Target, a bacterial toluene-4-monooxygenase system B family protein: MIDLAGAILVPSRRVRRRRGALAPSPSSFIEEPTMALFPVISNFQEDFVLLLLPVDTENTMDEVAAAAAHHSVGTRVAPRPDKVVRVRRQGASDFFPRDQRLAETGVRPMETLEFIFCDA

Starting minibinder, 69 residues: DIYKKLFKYNSLPLLKEGFSEEEIEKFEKEGDKEYKKYSDKIKTKEDLKEFQKKRLKKYGKKFLEKINQ

Folding the sequences together gives this model.
């Protein structure tokens, strides 16, 4: 979760993230809480709108899926608590591994990603 | 207009991270104008999603320009 209005690169929340390989300012005491804001377009299953979302290049694809679900599920998309939301490129058949970091995927800024309810 | 409200909110998650409310209002006014200009050509759900995608890519580019300058 990133708040640019109040974000002076202050470490604020534990997020399960790995620090980027080329980060210019390492912090040995805490994980880097500031995010490299990365824009993706969410095409969430059963949603009728597309959403332009901020995510972090250090997010796992599960964390990206959770961010997309936060903006679609419970309002326009009915919850499915026994399913897992997985991520794939628009039009792809294969899903990204759930623990893959966004930075490792080759996803480009503003690329459209599909978010699909899958069996666990 | 219901589509106006929907389009207003679908870029807000990103834009609020780098733009003031006044700047976001200007983006939404631009979007309303664009929608009005092309609304007669939007006939299917797929047309609507393509229109949305084009708008969202434009606003994502503006966001990236802002934070990189």

The site centred on a stretch of the target running from loop residues Asp47, Phe48, Val49 and Leu50 into strand residues Leu51, Leu52, Leu53 and Pro54. Around it lay the target's Leu37, Pro39, Ile41 and Asn43 in strands, His71 in a helix, and Arg76, Pro109 and Met110 in loops. The binder met this largely hydrophobic surface with its first and third helices. All structures here were modelled, and every effect on binding is a prediction drawn from them rather than a measurement. Each mutant was compared with the parent sequence, meaning the best design up to that point.

The first mutant carried L64F, which the model said greatly weakened the interface. Leu64, in the binder's third helix, had rested against the target's Pro39, Pro109 and Met110. Phenylalanine kept Pro39 and reached target Leu52, but left Pro109 and Met110. A rigid, flat ring probably fitted this spot less well than leucine's branched chain, despite being hydrophobic too. The edit was dropped.

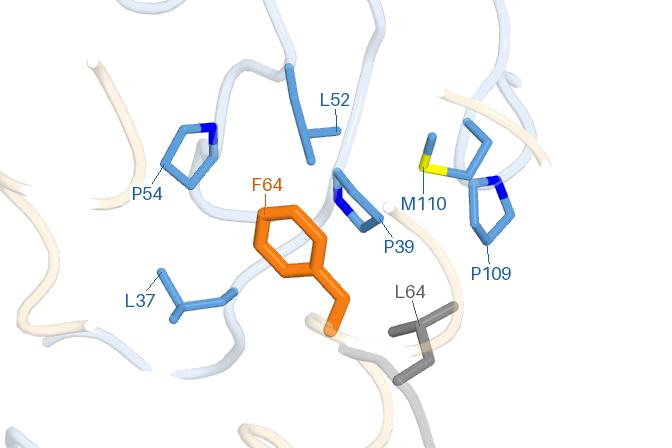
L64F, with the old side chain in gray, the new one in orange and target residues, including Pro39, Leu52, Pro109 and Met110, in blue. Throughout, dashed lines are the polar contacts of just the one model drawn; the discussion ignores those that don't recur across predictions.

Next to the parent sequence, the N10T mutant was predicted to bind better. Asn10, in the binder's first helix, had hydrogen-bonded to the backbone of target Leu50. Threonine gave up that bond and packed against target Val49 and Leu50, while the main-chain hydrogen bond between position 10 and target Leu52 survived. Binder Pro13 also picked up target Leu51 and Pro54, although binder Leu6 lost Val49. A compact side chain bearing a methyl group likely suited these nonpolar neighbours better than an amide. N10T was carried forward.

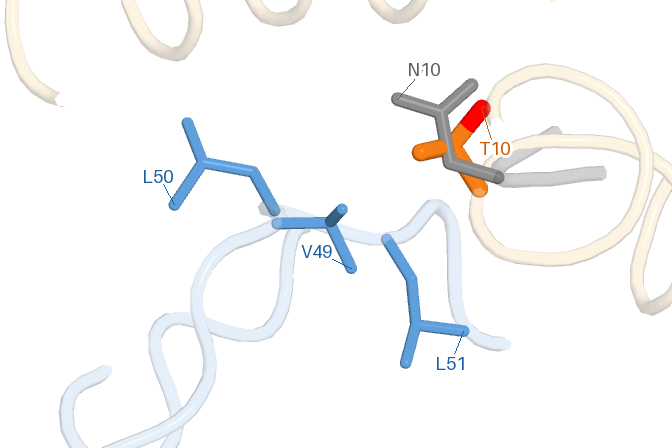
N10T beside target Val49, Leu50 and Leu51.

L56V appeared to compromise predicted binding. From the third helix, binder Leu56 had spanned the target's Ile41, Leu50, Leu51 and Leu52. Valine, one carbon shorter, reached only Leu50 and Leu52, and binder Lys49 lost its hydrogen bond to the backbone of target Asp47. The smaller side chain seemed to leave this hydrophobic patch underfilled, and Leu56 stayed.

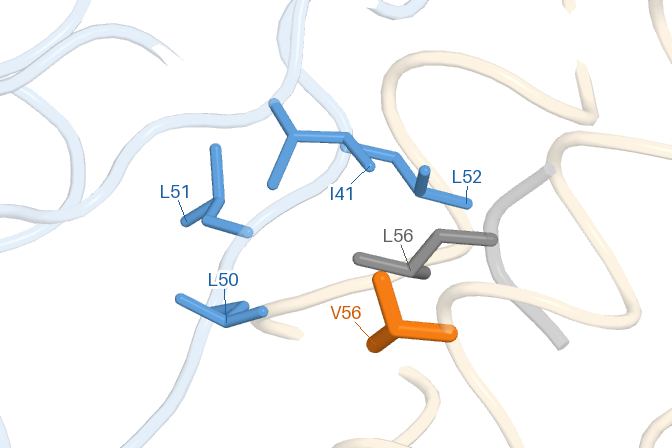
L56V with target Ile41, Leu50, Leu51 and Leu52.

Modelled binding after L14A deteriorated sharply. Leu14, in the binder's first helix, had lain against target Pro39, Leu52 and Pro54, and alanine no longer reached Pro39. Nearby contacts shifted as well: binder Pro13 came away from target Leu51 and Pro54, and binder Glu17 traded target Leu37 for Pro54. Binder Phe63 and Ile67 gained contacts with target Pro39 and Leu37 respectively, evidently without making up the loss. Leucine's bulk probably helped seat the first helix on the target, and it was retained.

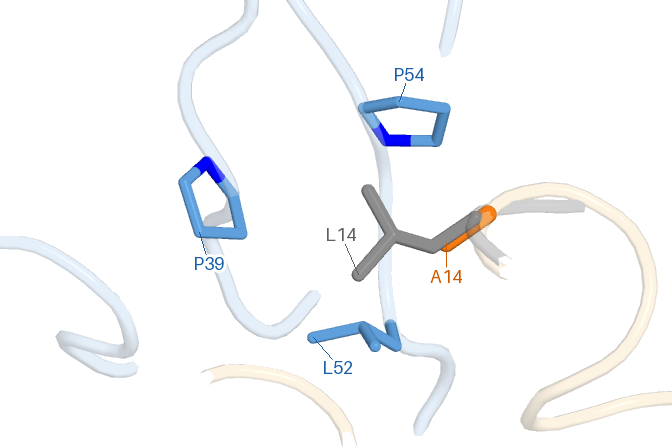
L14A with target Pro39, Leu52 and Pro54.

The next mutant combined Y9E with L14A, and the model said the pair weakened the interface. Binder Tyr9, in the first helix, had leaned on target Arg76, whereas the negatively charged glutamate formed a salt bridge with it. Ala14 again fell short of target Pro39. The setback was smaller than for L14A alone on the same parent sequence, which suggested that the charge pairing recovered part of the loss. This mutant was not kept.

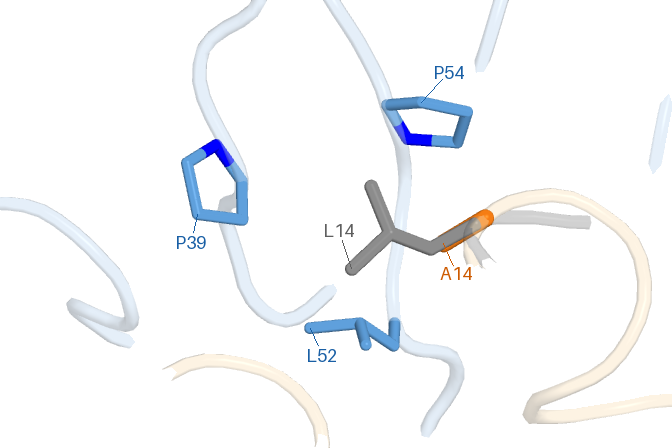
The L14A edit of the Y9E and L14A mutant, with target Pro39, Leu52 and Pro54.

The K57Y mutant was expected to bind about as well as the parent sequence. Lys57, in the binder's third helix, had touched target Ile41, and the tyrosine ring added target Met110. At the same time, binder Leu64 lost Met110 and binder Lys49 lost its bond to the target Asp47 backbone. These and other gains and losses may simply have cancelled, so lysine remained.

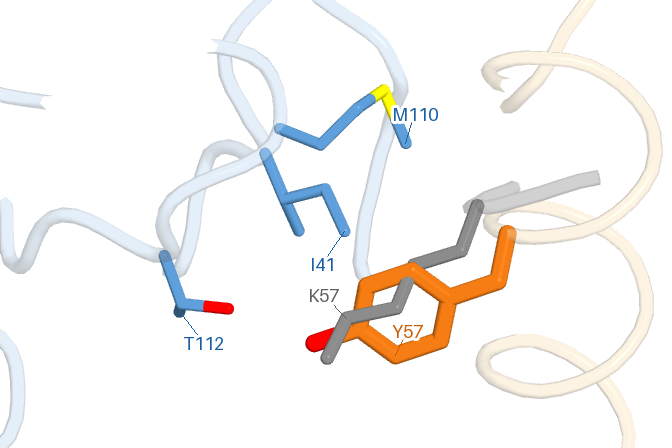
K57Y near target Ile41, Met110 and Thr112.

R55E appeared to boost predicted binding. Neither arginine nor glutamate at this position in the binder's third helix made a lasting contact with the target, and the only change elsewhere was that binder Lys53 left target Leu50. The contacts therefore did not explain the gain. Reversing a charge in a lysine-rich helix might have eased repulsion within the binder, but that is conjecture. R55E joined N10T in the parent sequence.

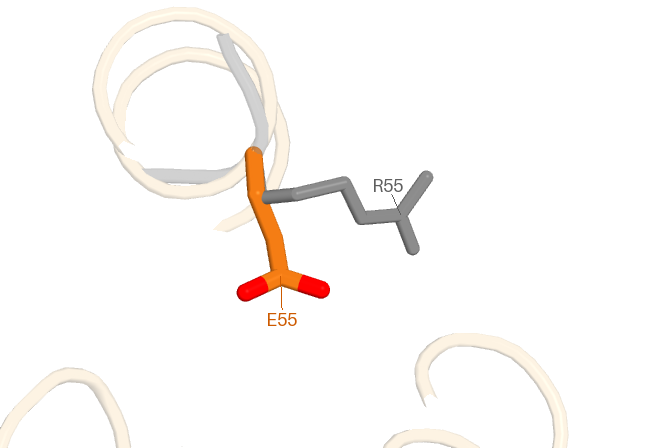
R55E, with no target residue close enough to be drawn.

L56V was then made on the updated parent sequence, and computed binding deteriorated. This time binder Val56 held only target Leu52, losing Ile41, Leu50 and Leu51. Binder Lys45 and Lys49 both came off target Phe48, and Lys49 again lost the Asp47 backbone. A similar result in two backgrounds supported the idea that position 56 needed leucine's reach, and the edit was discarded.

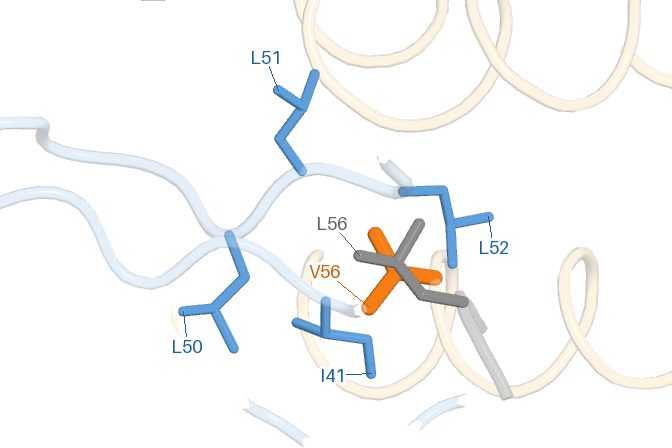
L56V on the R55E background, with target Ile41, Leu50, Leu51 and Leu52.

Y9E and F63W came together, and the model said they strengthened the interface. Binder Glu9 again replaced tyrosine's packing on target Arg76 with a salt bridge. In the third helix, binder Phe63 had by then only grazed target Ala36, while the larger tryptophan ring lay against target Leu37 and Pro39. Binder Leu6, Thr10 and Pro13 also gained target Val49, Leu51 and Leu53 respectively, though Pro13 left Leu51. Charge pairing and fuller hydrophobic coverage were both plausible contributors, but this mutant could not separate them. Both edits were carried forward.

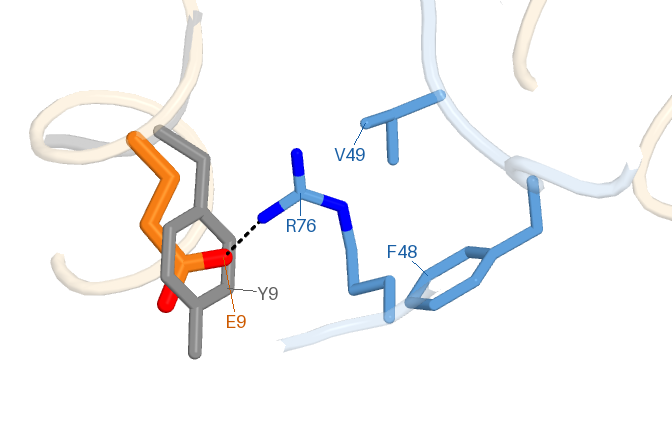
The Y9E edit of the Y9E and F63W mutant, with target Phe48, Val49 and Arg76.

Against that new parent sequence, the mutant with L14A and Q52L was predicted to bind worse. Binder Ala14 once more lost target Pro39. Gln52, in the binder's third helix, had packed on target Val49 and Leu50 and hydrogen-bonded to the Leu50 backbone. Leucine in its place could not form that bond and touched only Val49. L14A had already been costly alone, so the share due to Q52L was unclear. Neither edit was kept.

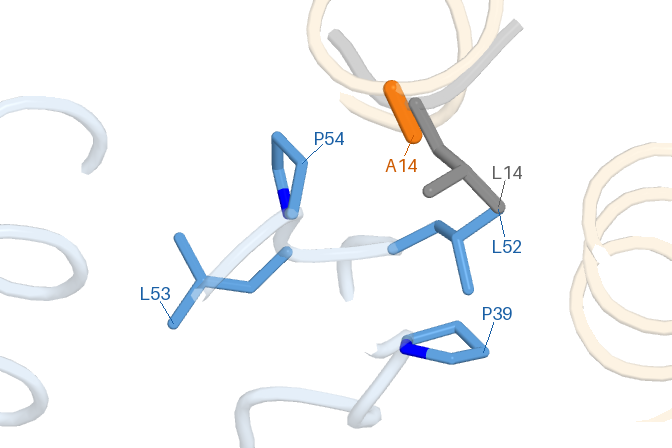
The L14A edit of the L14A and Q52L mutant, with target Pro39, Leu52, Leu53 and Pro54.

L6Y together with T10L appeared to compromise predicted binding severely. In the binder's first helix, position 6 moved from target Val49 to Phe48 on becoming tyrosine. Leucine at position 10 kept Val49 and the main-chain bond to target Leu52, but lost the packing that threonine had made on Leu50 and Leu51. Larger side chains on neighbouring helical turns may have crowded the close approach to the target, though neither edit could be blamed individually. The parent sequence was unchanged.

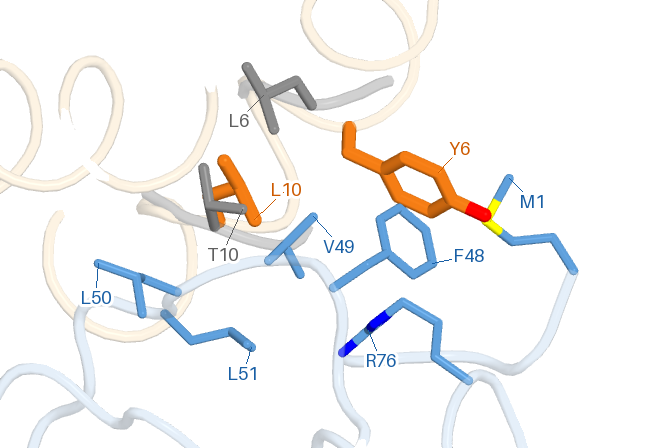
L6Y and T10L, with the old binder laid onto the new pose, near target Phe48, Val49, Leu50, Leu51 and Arg76.

After L56I, modelled binding deteriorated. Binder Ile56 still touched target Ile41, Leu50 and Leu52 but missed Leu51, and binder Leu6, Thr10 and Lys45 lost target Val49, Leu50 and Phe48 respectively. Isoleucine is the same size as leucine, so volume alone could not account for the preference. Like valine, it branches next to the backbone, which probably placed its bulk less well for this patch and also tends to suit a helix less. Leucine stayed.

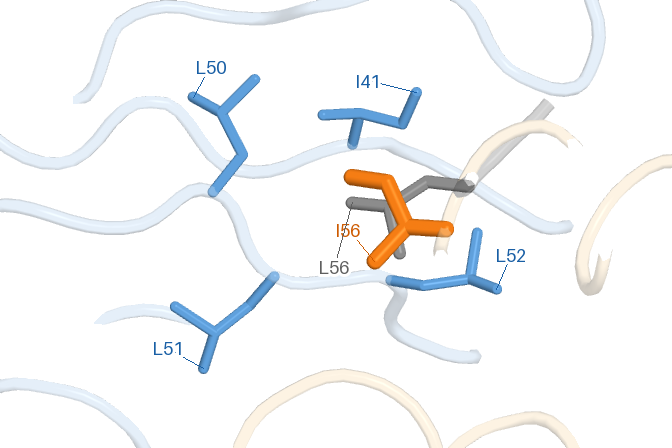
L56I with target Ile41, Leu50, Leu51 and Leu52.

The model said Q52T weakened the interface. Threonine at binder position 52 only brushed target Leu50, losing glutamine's backbone hydrogen bond and its packing on Val49. Binder Thr10 also left Leu50, and binder Lys49 lost its bond to target Asp47. Although threonine can hydrogen-bond, it was presumably too short to do so from here. The edit was not adopted.

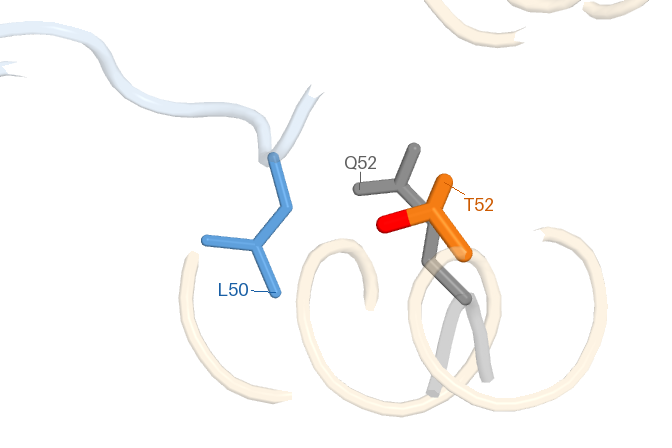
Q52T near target Leu50, with the old binder laid onto the new pose.

Compared with the parent sequence, the Q52M mutant was expected to bind worse. Methionine is about as long as glutamine but lacks its amide, and it made no stable contact with the target. Binder Lys49 lost its hydrogen bond to target Asn43, and binder Leu6 and Thr10 lost target Val49 and Leu51 respectively. Taken with the leucine and threonine mutants, this suggested that binder position 52 needed both length and a hydrogen-bonding tip. Glutamine was retained.

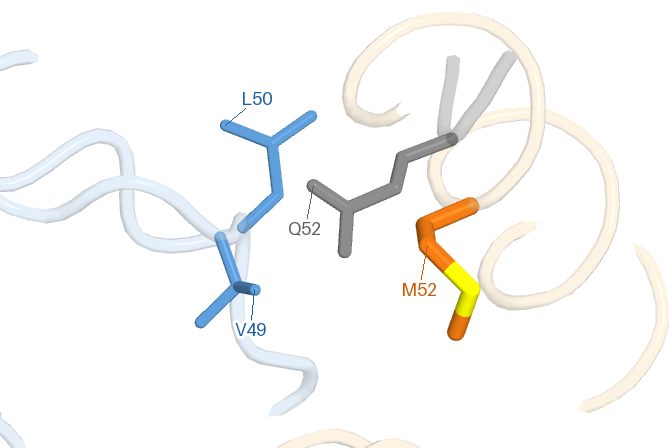
Q52M with target Val49 and Leu50.

P13L combined with L14N appeared to compromise predicted binding heavily. Binder Pro13 had sat against target Leu53 and His71, whereas leucine only skimmed Leu51 and His71. Binder Asn14 formed hydrogen bonds to target His71 and the Leu52 backbone and kept Pro54, but gave up leucine's packing on Pro39 and Leu52. The salt bridge from binder Glu9 to target Arg76 also disappeared. The new polar bonds apparently did not repay the lost hydrophobic fit, and removing proline may have reshaped the helix. The two effects could not be separated, and both edits were dropped.

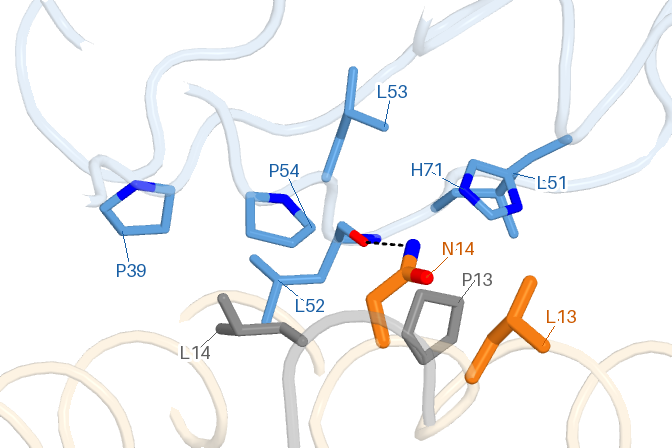
P13L and L14N with target Pro39, Leu51, Leu52, Leu53, Pro54 and His71.

Computed binding after K45Y remained comparable. Lysine and tyrosine at this position in the binder's third helix both rested on target Phe48, and no other contact changed. The aromatic ring seemed to offer no advantage over lysine's long chain, so the edit was not taken up.

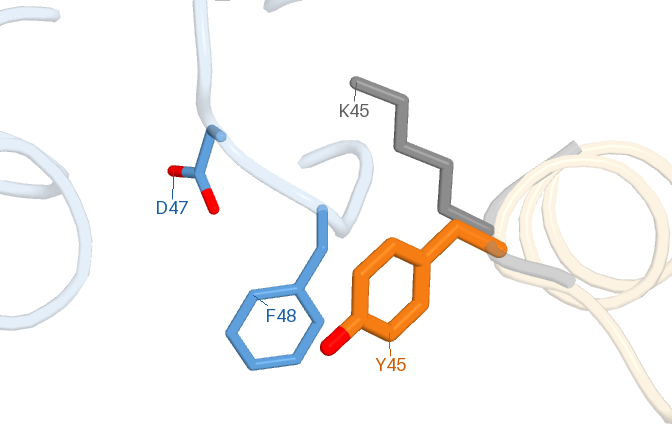
K45Y beside target Asp47 and Phe48.

The best design overall carried Y9E, N10T, R55E and F63W. It was predicted to bind far better than the starting minibinder, with a confidently modelled interface.

Final sequence: DIYKKLFKETSLPLLKEGFSEEEIEKFEKEGDKEYKKYSDKIKTKEDLKEFQKKELKKYGKKWLEKINQ

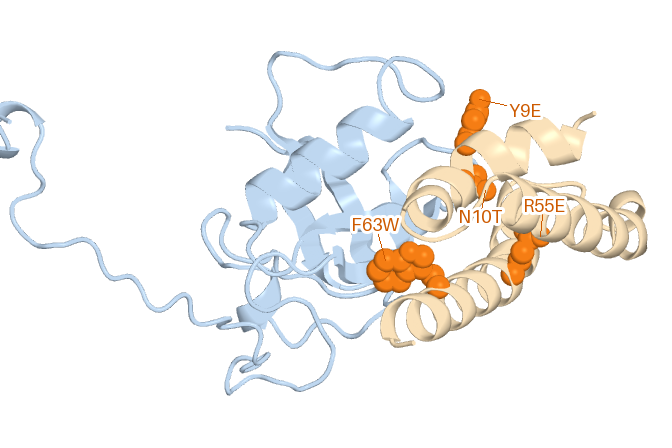
The whole final complex, with the target in pale blue, the binder in pale orange and the side chains that differ from the start as orange spheres.

The predictions favoured a binder that covered the target's Leu50 to Pro54 stretch and neighbouring Pro39 and Ile41 with closely fitted hydrophobic side chains. Leucine was preferred at binder positions 14, 56 and 64: Leu14 on target Pro39, Leu52 and Pro54, Leu56 on Ile41 and Leu50 to Leu52, and Leu64 on Pro39 and Met110. Binder position 10 did best with a compact threonine, its main chain bonded to target Leu52. Among polar contacts, the models favoured binder Gln52 reaching the target Leu50 backbone, and the best design kept binder Lys49 bonded to target Asn43 and Asp47. Binder Glu9 opposite target Arg76 and Trp63 over target Leu37 and Pro39 were favoured as a pair, and binder Glu55 was favoured without touching the target.

On the binder, the predictions argued against alanine at 14, valine or isoleucine at 56, phenylalanine at 64, and side chains at 52 that were short or unable to hydrogen-bond. They also disfavoured enlarging positions 6 and 10 together, and replacing Pro13 while making position 14 polar. Tyrosine at 45 or 57 was tolerated but brought no predicted gain.